The target is prefoldin subunit alpha: MENESRVNVTEELNYLRSLIESIDGQVNTLIRGLEELRKAHLALTDTNLAVSKETRVAIGAGIFMEATLKLDGKLLVPIGSDIFIHEDPAAARTRLEENMKEVETSISGLNSQRDEISRRYDTILAAAQSQSGENRDVRRNQK

The starting binder is a nanobody, numbered sequentially along its chain: DVQLQASGGGSVQAGGSLRLSCVASQNISDLYMMGWYRQVPGSQRERVALIAGILIEYAGSVEGRFTISRDNAKNSIYLQMNNLKPEDSAVYYCRALKNGFYWGQGTQVTVSS

The predicted pose of the binder on its target:
């Protein structure tokens, strides 16, 4: 019975640690997604881009194409399934800000769950260590 | 580019159930945050459910009635909708995050009283 309880505690601790590692990976992934949203947001607020009509586009193997930006006041925005819509830069910036907040909130939610799991891990570990110490203390007190 | 296909909508009487499916063109392990959204004509889309790893969140209006899940082998997420109410009537969309947010096409859910 006690050996089965110790094995079950070990399995629970291993499970909680694996959840923490999974959360850490997902937070890192969401941070990368947030960086992409921030790049798009910056491009839409950069006044140098707004006045620039010419740029170079890398096409691989160190080869560049010269390109002219289309400054017609609308953006082509993907909505999925290879479908695109035209969107005003101001509307696109607002939508990006909302999406960035959503990702930031999700990261905060994951970090909160990580903290809760870490506290549960520590509580279980301390209880298991305290039970072992109490047994040793009782035996040692028989002087 | 991420392609998402939502399905499973339909008409149901109040108190009924529906299960929505959303199939991704890529492994959903590469899709870091997925969710279900709904939109009533004249309103903005609202988030119904979110799944990001072990993080699962629901809108308060659907908590306890709706369940989001994922099946990595089928590259799919699902929305099980139980005890449906007329106010749940909307077009439902799935969405995924990779290098940006991508939407599936909507599927209509209609709940009659």
């Amino acid at each position: 019975m006690e050996n089965e309880s110790r094995v079950n505690v070990t399995e629970e601790l291993n499970y909680l640690r694996s959840l923490i590692e999974s959360i850490d990976g997902q937070v890192n992934t969401l941070i990368r997604g947030l960086e992409e949203l921030r790049k798009a947001h910056l491009a839409l607020t950069d006044t140098n881009l707004a006045v620039s009509k010419e740029t170079r586009v890398a096409i691989g193997a160190g080869i560049f194409m010269e390109a002219t930006l289309k400054l017609d006041g609308k953006l082509l925005v993907p909505i999925g399934s290879d479908i695109f819509i035209h969107e005003d830069p101001a509307a696109a910036r607002t939508r990006l800000e909302e999406n960035m907040k959503e990702v930031e909130t999700s990261i905060s939610g994951l970090n909160s769950q990580r903290d809760e799991i870490s506290r549960r891990y520590d509580t279980i570990l301390a209880a298991a260590q305290s039970q072992s110490g109490e047994n040793r203390d009782v035996r040692r007190n028989q002087k | 580019d991420v392609q998402l296909q939502a399905s499973g909508g339909g008409s149901v009487q109040a108190g009924g159930s529906l299960r929505l499916s959303c199939v991704a063109s890529q492994n959903i392990s590469d899709l870091y945050m997925m969710g279900w959204y709904r939109q009533v004509p004249g309103s903005q889309r609202e988030r119904v459910a979110l799944i990001a790893g072990i993080l699962i969140e629901y809108a308060g209006s659907v908590e306890g009635r709706f369940t989001i899940s994922r099946d990595n082998a089928k590259n799919s997420i699902y929305l099980q909708m139980n005890n449906l109410k007329p106010e749940d009537s909307a077009v439902y969309y799935c969405r995924a995050l990779k290098n940006g947010f991508y939407w599936g096409q909507g599927t209509q859910v209609t709940v009659s009283s």

All structures and outcomes here are computed predictions, and none is a measurement.

## Positions 50, 53, 54 and 55

Q: What do p.Leu50Tyr, p.Gly53Tyr, p.Ile54Leu and p.Leu55Val do together in the binder's CDR2 loop?

A: They are predicted to diminish binding, so the starting design remains the template, the best design so far. There, Ile54 rests against target Ile23 and Leu55 against target Ser106 and Leu110, while Leu50 and Gly53 only graze the surface. The mutant cannot be placed reliably, and no single mutation can be blamed.

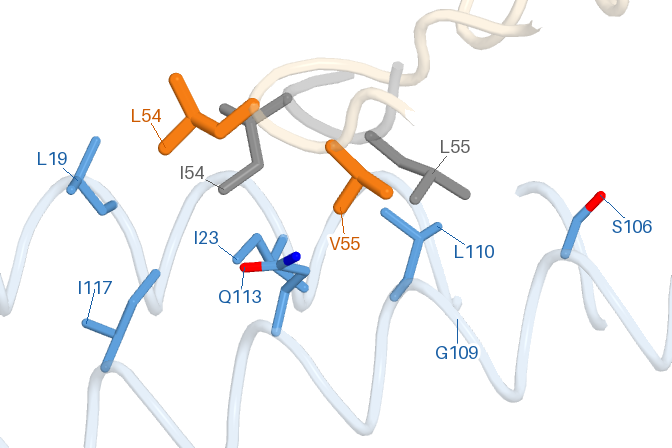
Mutations p.Leu55Val and p.Ile54Leu near target Ile23, Ser106 and Leu110, with old side chains gray, new ones orange and target residues blue. In every panel, a dashed line is a polar contact in that particular model; the text counts only contacts that most of the models share.

## Positions 50, 54, 99 and 101

Q: How do p.Leu50Asn and p.Ile54Thr in CDR2 fare alongside p.Asn99Ser and p.Phe101Leu in CDR3?

A: The mutant scores below the template, and its placement is uncertain. Binder Leu50 and Asn99 make little contact in the template, but Ile54 meets target Ile23, and Phe101 lies against target Asn99 and Val103. Shrinking these two hydrophobic side chains may cost useful packing.

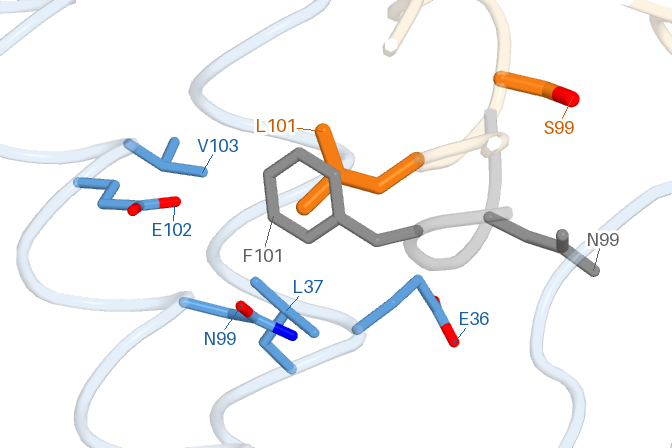
Mutations p.Phe101Leu and p.Asn99Ser, with target Glu36, Asn99 and Val103.

## Isoleucine at 55

Q: Does p.Leu55Ile alone make a difference in CDR2?

A: Predicted affinity falls. Isoleucine is as hydrophobic as leucine but branches closer to the backbone, which may fit less well against target Ser106 and Leu110. Without a dependable model of the mutant complex, that remains an inference.

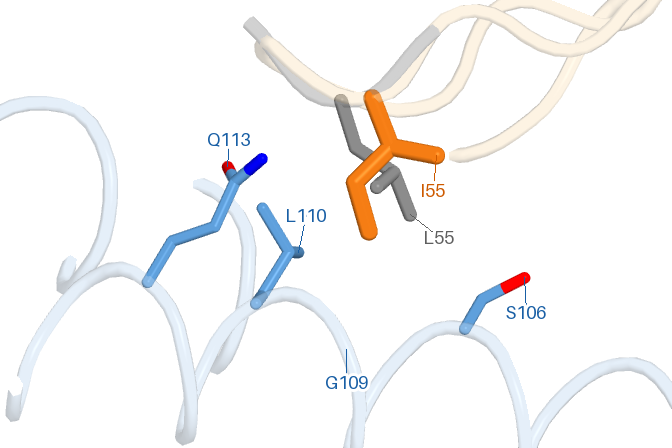
Mutation p.Leu55Ile beside target Ser106, Gly109 and Leu110.

## Positions 50, 53, 54 and 95

Q: What follows from p.Leu50Pro, p.Gly53Thr and p.Ile54Pro in CDR2, plus p.Arg95Thr in CDR3?

A: This mutant comes out behind in the prediction, with no trustworthy placement. The template's Arg95 forms a salt bridge with target Glu102 and a hydrogen bond with target Asn99. Threonine cannot supply that charge, and the prolines may also distort the backbone.

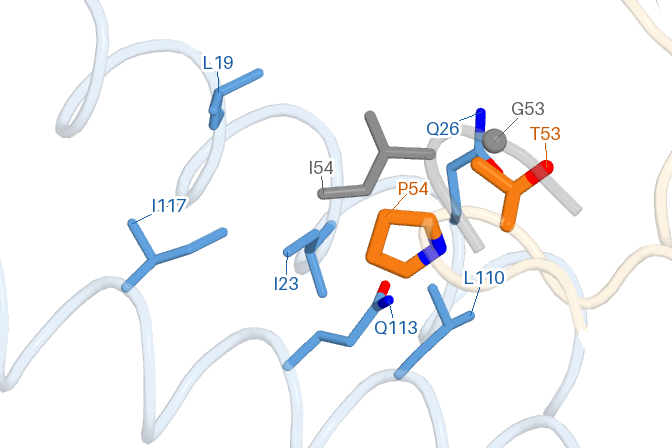
Mutations p.Ile54Pro and p.Gly53Thr overlaid on the template's pose, near target Ile23 and Gln26.

## Asparagine at 55

Q: What happens when p.Leu55Asn puts a polar side chain in CDR2?

A: It is predicted to boost binding, and the mutant becomes the template. Where leucine touches target Ser106 and Leu110, asparagine lies against Gly109 and Leu110 and hydrogen bonds to Gln113, so its amide seems to suit this partly polar helix face. Elsewhere, binder Val2 gains a backbone-to-backbone hydrogen bond with target Ser81, binder Gln3 settles against that serine, and binder Tyr32 reaches target Gly33.

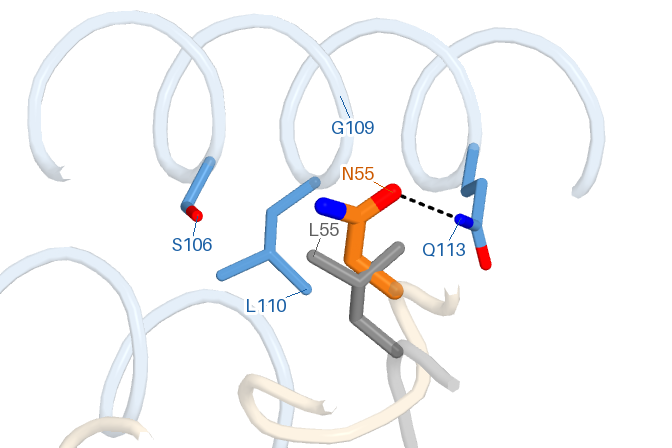
Mutation p.Leu55Asn with target Gly109, Leu110 and Gln113.

## Histidine at 54

Q: How does the neighbouring CDR2 mutation p.Ile54His fare?

A: Predicted affinity rises, and His54 is carried forward. Histidine keeps isoleucine's contact with target Ile23 and its backbone hydrogen bond to target Gln26. It adds a side-chain hydrogen bond to Gln26 and trades packing against target Gln113 for a backbone hydrogen bond. Binder Tyr102 also meets target Ile79, although binder Asn55 loses its bond to Gln113. A ring that both packs and hydrogen bonds plausibly suits this mixed surface.

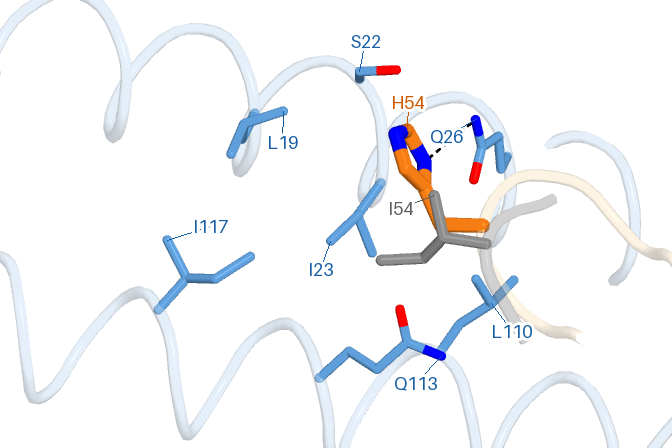
Mutation p.Ile54His among target Ile23, Gln26 and Gln113.

## Tyrosine at 101

Q: What does adding one hydroxyl to CDR3, through p.Phe101Tyr, do?

A: The mutant is predicted to bind far worse. The template's Phe101 sits against target Asn99 and Val103, where a hydroxyl may lack room or a bonding partner. The mutant's position is too uncertain to confirm either explanation.

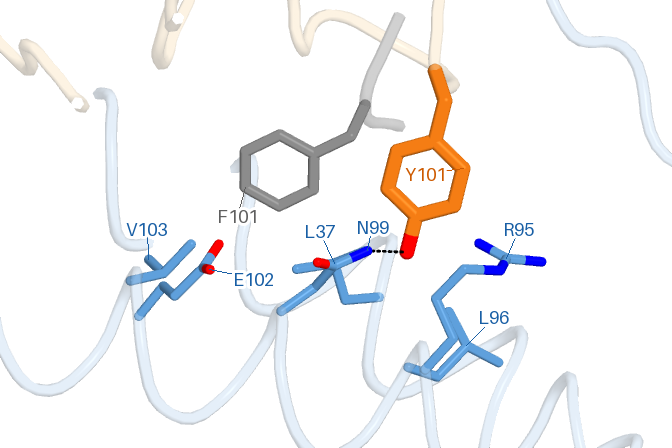
Mutation p.Phe101Tyr near target Leu37, Asn99 and Val103.

## Isoleucine at 32

Q: What is the effect of p.Tyr32Ile in CDR1?

A: It scores above the template and is kept. Tyrosine leans on target Thr29, whereas isoleucine contacts Gln26, Thr29 and Leu30. Binder Leu97 also gains contact with target Val103. The compact side chain probably nestles better between turns of the helix.

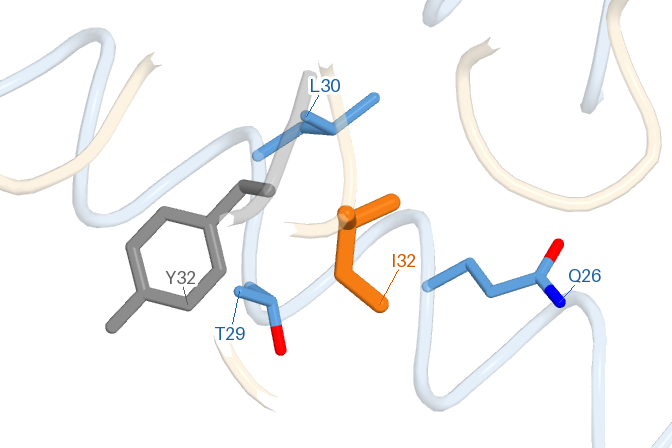
Mutation p.Tyr32Ile with target Gln26, Thr29 and Leu30.

## Positions 29, 33, 55 and 98

Q: What about p.Ser29Ala and p.Met33Phe in CDR1, p.Asn55Leu in CDR2 and p.Lys98Tyr in CDR3?

A: The combination comes out ahead in the prediction, and all four enter the template. Met33 contacts target Leu30, Glu102 and Val103, while Phe33 lies against Glu102 and Ser106. The restored Leu55 adds target Ser106 to asparagine's contacts with Gly109 and Leu110. Before and after, binder position 29 has no consistent contact and position 98 only brushes target Gly33.

Binder Arg95 also picks up a hydrogen bond to target Asn99, and binder Phe101 reaches target Leu37. The gain belongs to the set, so it does not show that leucine beats asparagine at 55.

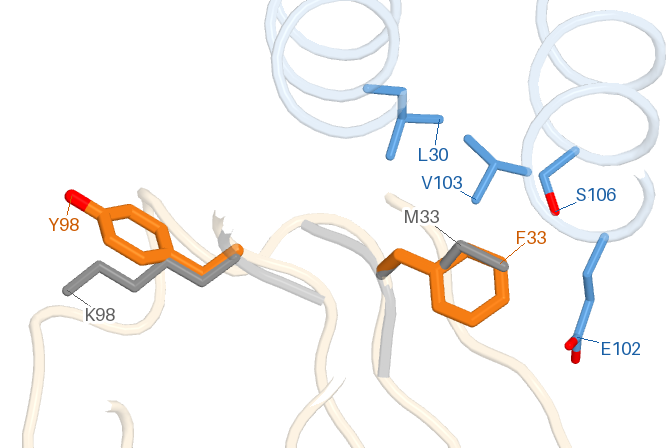
Mutations p.Met33Phe and p.Lys98Tyr, with target Leu30, Glu102 and Ser106.

## Positions 32, 33, 55 and 97

Q: How do p.Ile32Asn, p.Phe33Tyr, p.Leu55Arg and p.Leu97Glu, spanning all three CDRs, perform?

A: Predicted affinity falls steeply, and no reliable complex emerges. All four template residues pack against the target, including Ile32 against target Leu30 and Leu97 against target Val103. Making them more polar or charged at once probably disrupts that packing.

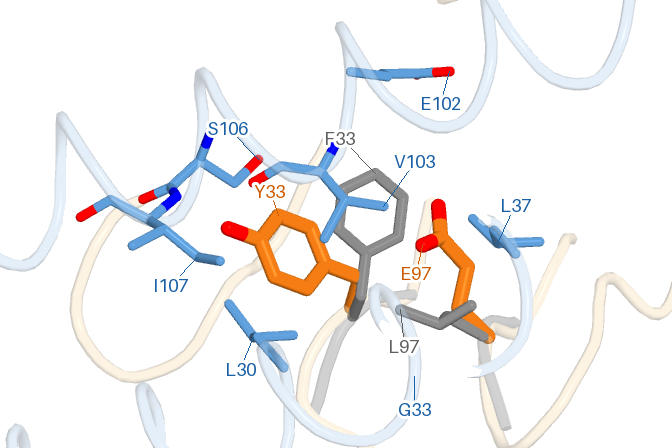
Mutations p.Phe33Tyr and p.Leu97Glu overlaid on the template's pose, near target Glu102, Val103 and Ser106.

## Glutamate at 55

Q: What does p.Leu55Glu do in CDR2?

A: It scores far below the template, with an unresolved binding position. Leucine covers target Ser106, Gly109 and Leu110, none of which can offset a negative charge. Since neutral asparagine is accepted here, glutamate's charge or length is a likelier problem than polarity itself.

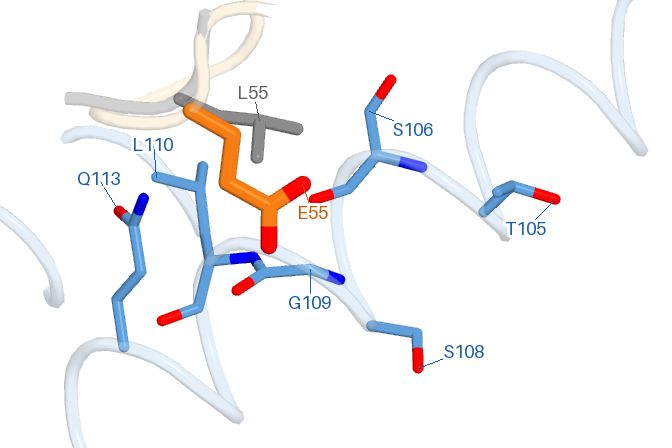
Mutation p.Leu55Glu overlaid on the template's pose, beside target Ser106, Gly109 and Leu110.

## Isoleucine at 54

Q: What if p.His54Ile restores the original CDR2 residue?

A: Predicted binding is about level, and the template keeps His54. Isoleucine gives up contact with target Leu19, the side-chain hydrogen bond to Gln26 and the backbone bond to Gln113. It still touches Ile23 and bonds to Gln26 through its backbone, and it packs against Gln113. The contacts do not explain why histidine's earlier advantage disappears.

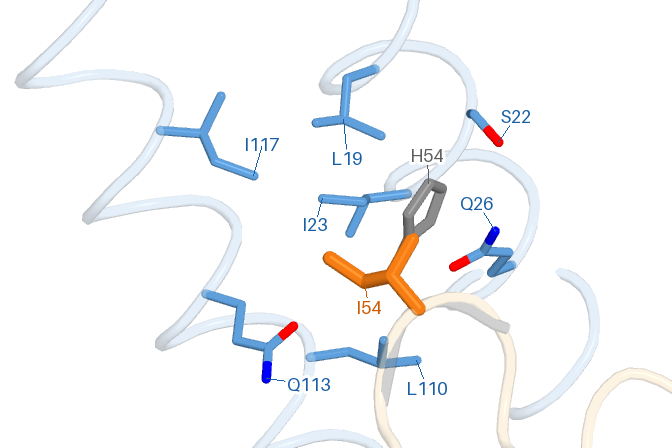
Mutation p.His54Ile among target Leu19, Ile23, Gln26 and Gln113.

## Phenylalanine at 95

Q: How does the binder respond to p.Arg95Phe in CDR3?

A: The mutation is predicted to diminish binding greatly, leaving no credible placement. Phenylalanine can form neither arginine's salt bridge with target Glu102 nor its hydrogen bond with target Asn99. Those links are probably important, although the ring's shape may also interfere.

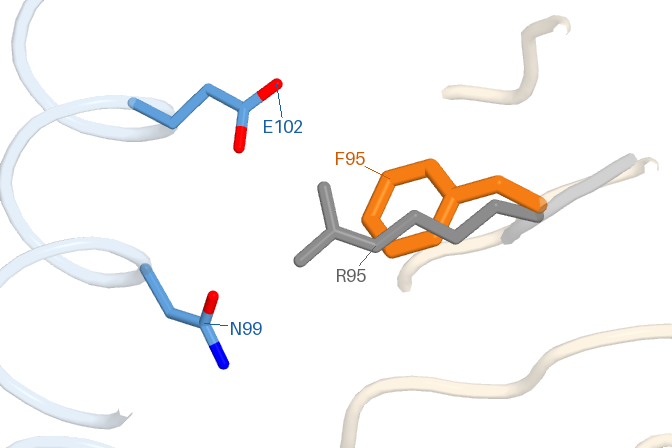
Mutation p.Arg95Phe overlaid on the template's pose, with target Asn99 and Glu102.

## Positions 33, 53, 54 and 97

Q: What comes of p.Phe33Gly in CDR1, p.Gly53Ala and p.His54Leu in CDR2, and p.Leu97Tyr in CDR3?

A: The mutant comes out far behind in the prediction and sits differently on the target. Binder position 97 moves from target Val103 to Glu12, Tyr15 and Leu16, and position 54 from target Leu19, Ile23 and Gln26 to Gly109 and Leu110. Ala53 meets target Gln113, while Gly33 merely skims target Tyr15. These new contacts apparently fail to replace the old ones.

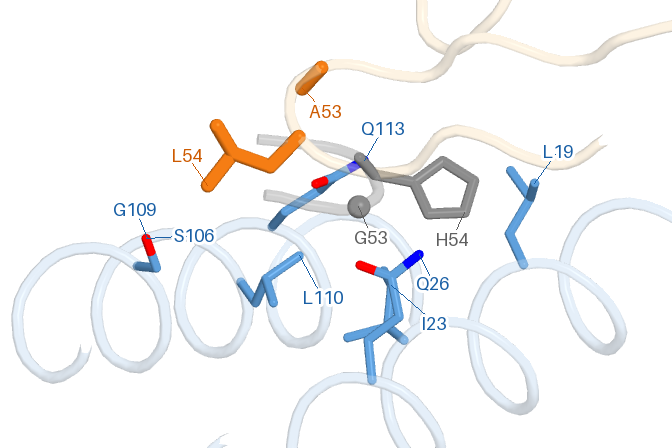
Mutations p.His54Leu and p.Gly53Ala, with target Gln26, Gly109, Leu110 and Gln113.

## Serine at 52

Q: Does p.Ala52Ser in CDR2 change anything?

A: Predicted affinity is essentially unchanged, so Ala52 stays. Alanine lightly touches target Gln26, Ser106 and Leu110, while serine hydrogen bonds to Ser106. The new bond may only repay the cost of taking the hydroxyl out of water.

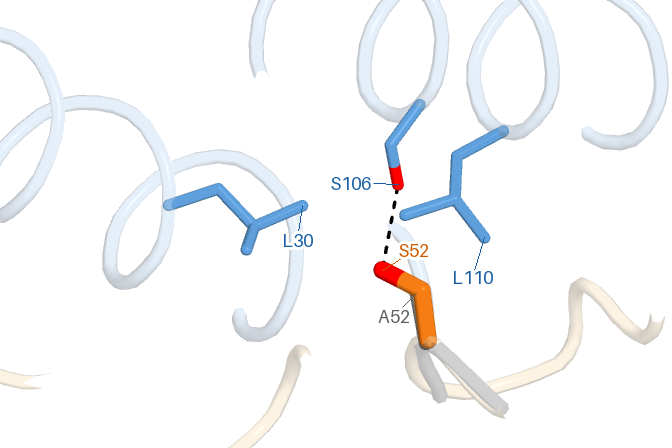
Mutation p.Ala52Ser near target Leu30, Ser106 and Leu110.

## What the predictions favor

The best design carries p.Ser29Ala, p.Tyr32Ile, p.Met33Phe, p.Ile54His and p.Lys98Tyr, with position 55 back at leucine. It is predicted to bind far better than the start, through a confidently modelled interface.

Its sequence is: DVQLQASGGGSVQAGGSLRLSCVASQNIADLIFMGWYRQVPGSQRERVALIAGHLIEYAGSVEGRFTISRDNAKNSIYLQMNNLKPEDSAVYYCRALYNGFYWGQGTQVTVSS

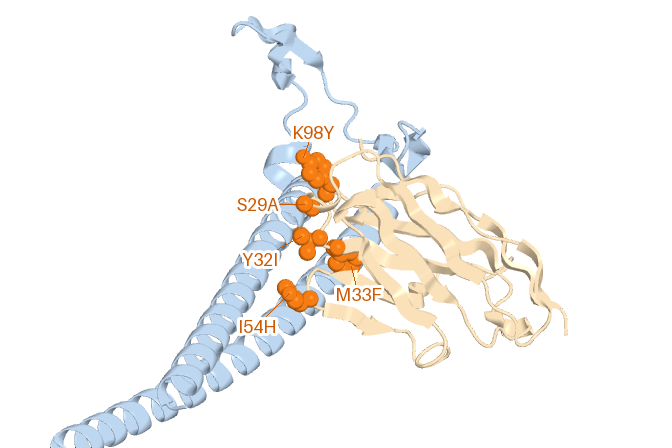
The whole final complex, with the target pale blue, the binder pale orange and side chains that differ from the start as orange spheres.

The predictions favor a binder that surrounds target Glu102 with polar partners: salt bridges from Arg47 and Arg95, and a hydrogen bond from Tyr37. The binder's first three residues, Tyr102 and Trp103 hold the target stretch from Pro78 to Asp82, partly through backbone hydrogen bonds, though no mutant tests them.

Along the helices, the models favor close hydrophobic packing, with compact isoleucine at binder position 32 and phenylalanine at 101. Phe33 and Leu97 add to that surface, but neither is tested alone. At 54, histidine and isoleucine both reach target Ile23 and score alike in the final setting. Position 55 suits neutral leucine or asparagine, neither of which branches next to the backbone.

The predictions argue against isoleucine or glutamate at 55, a hydroxyl on Phe101, giving up Arg95, and making several packing residues polar at once.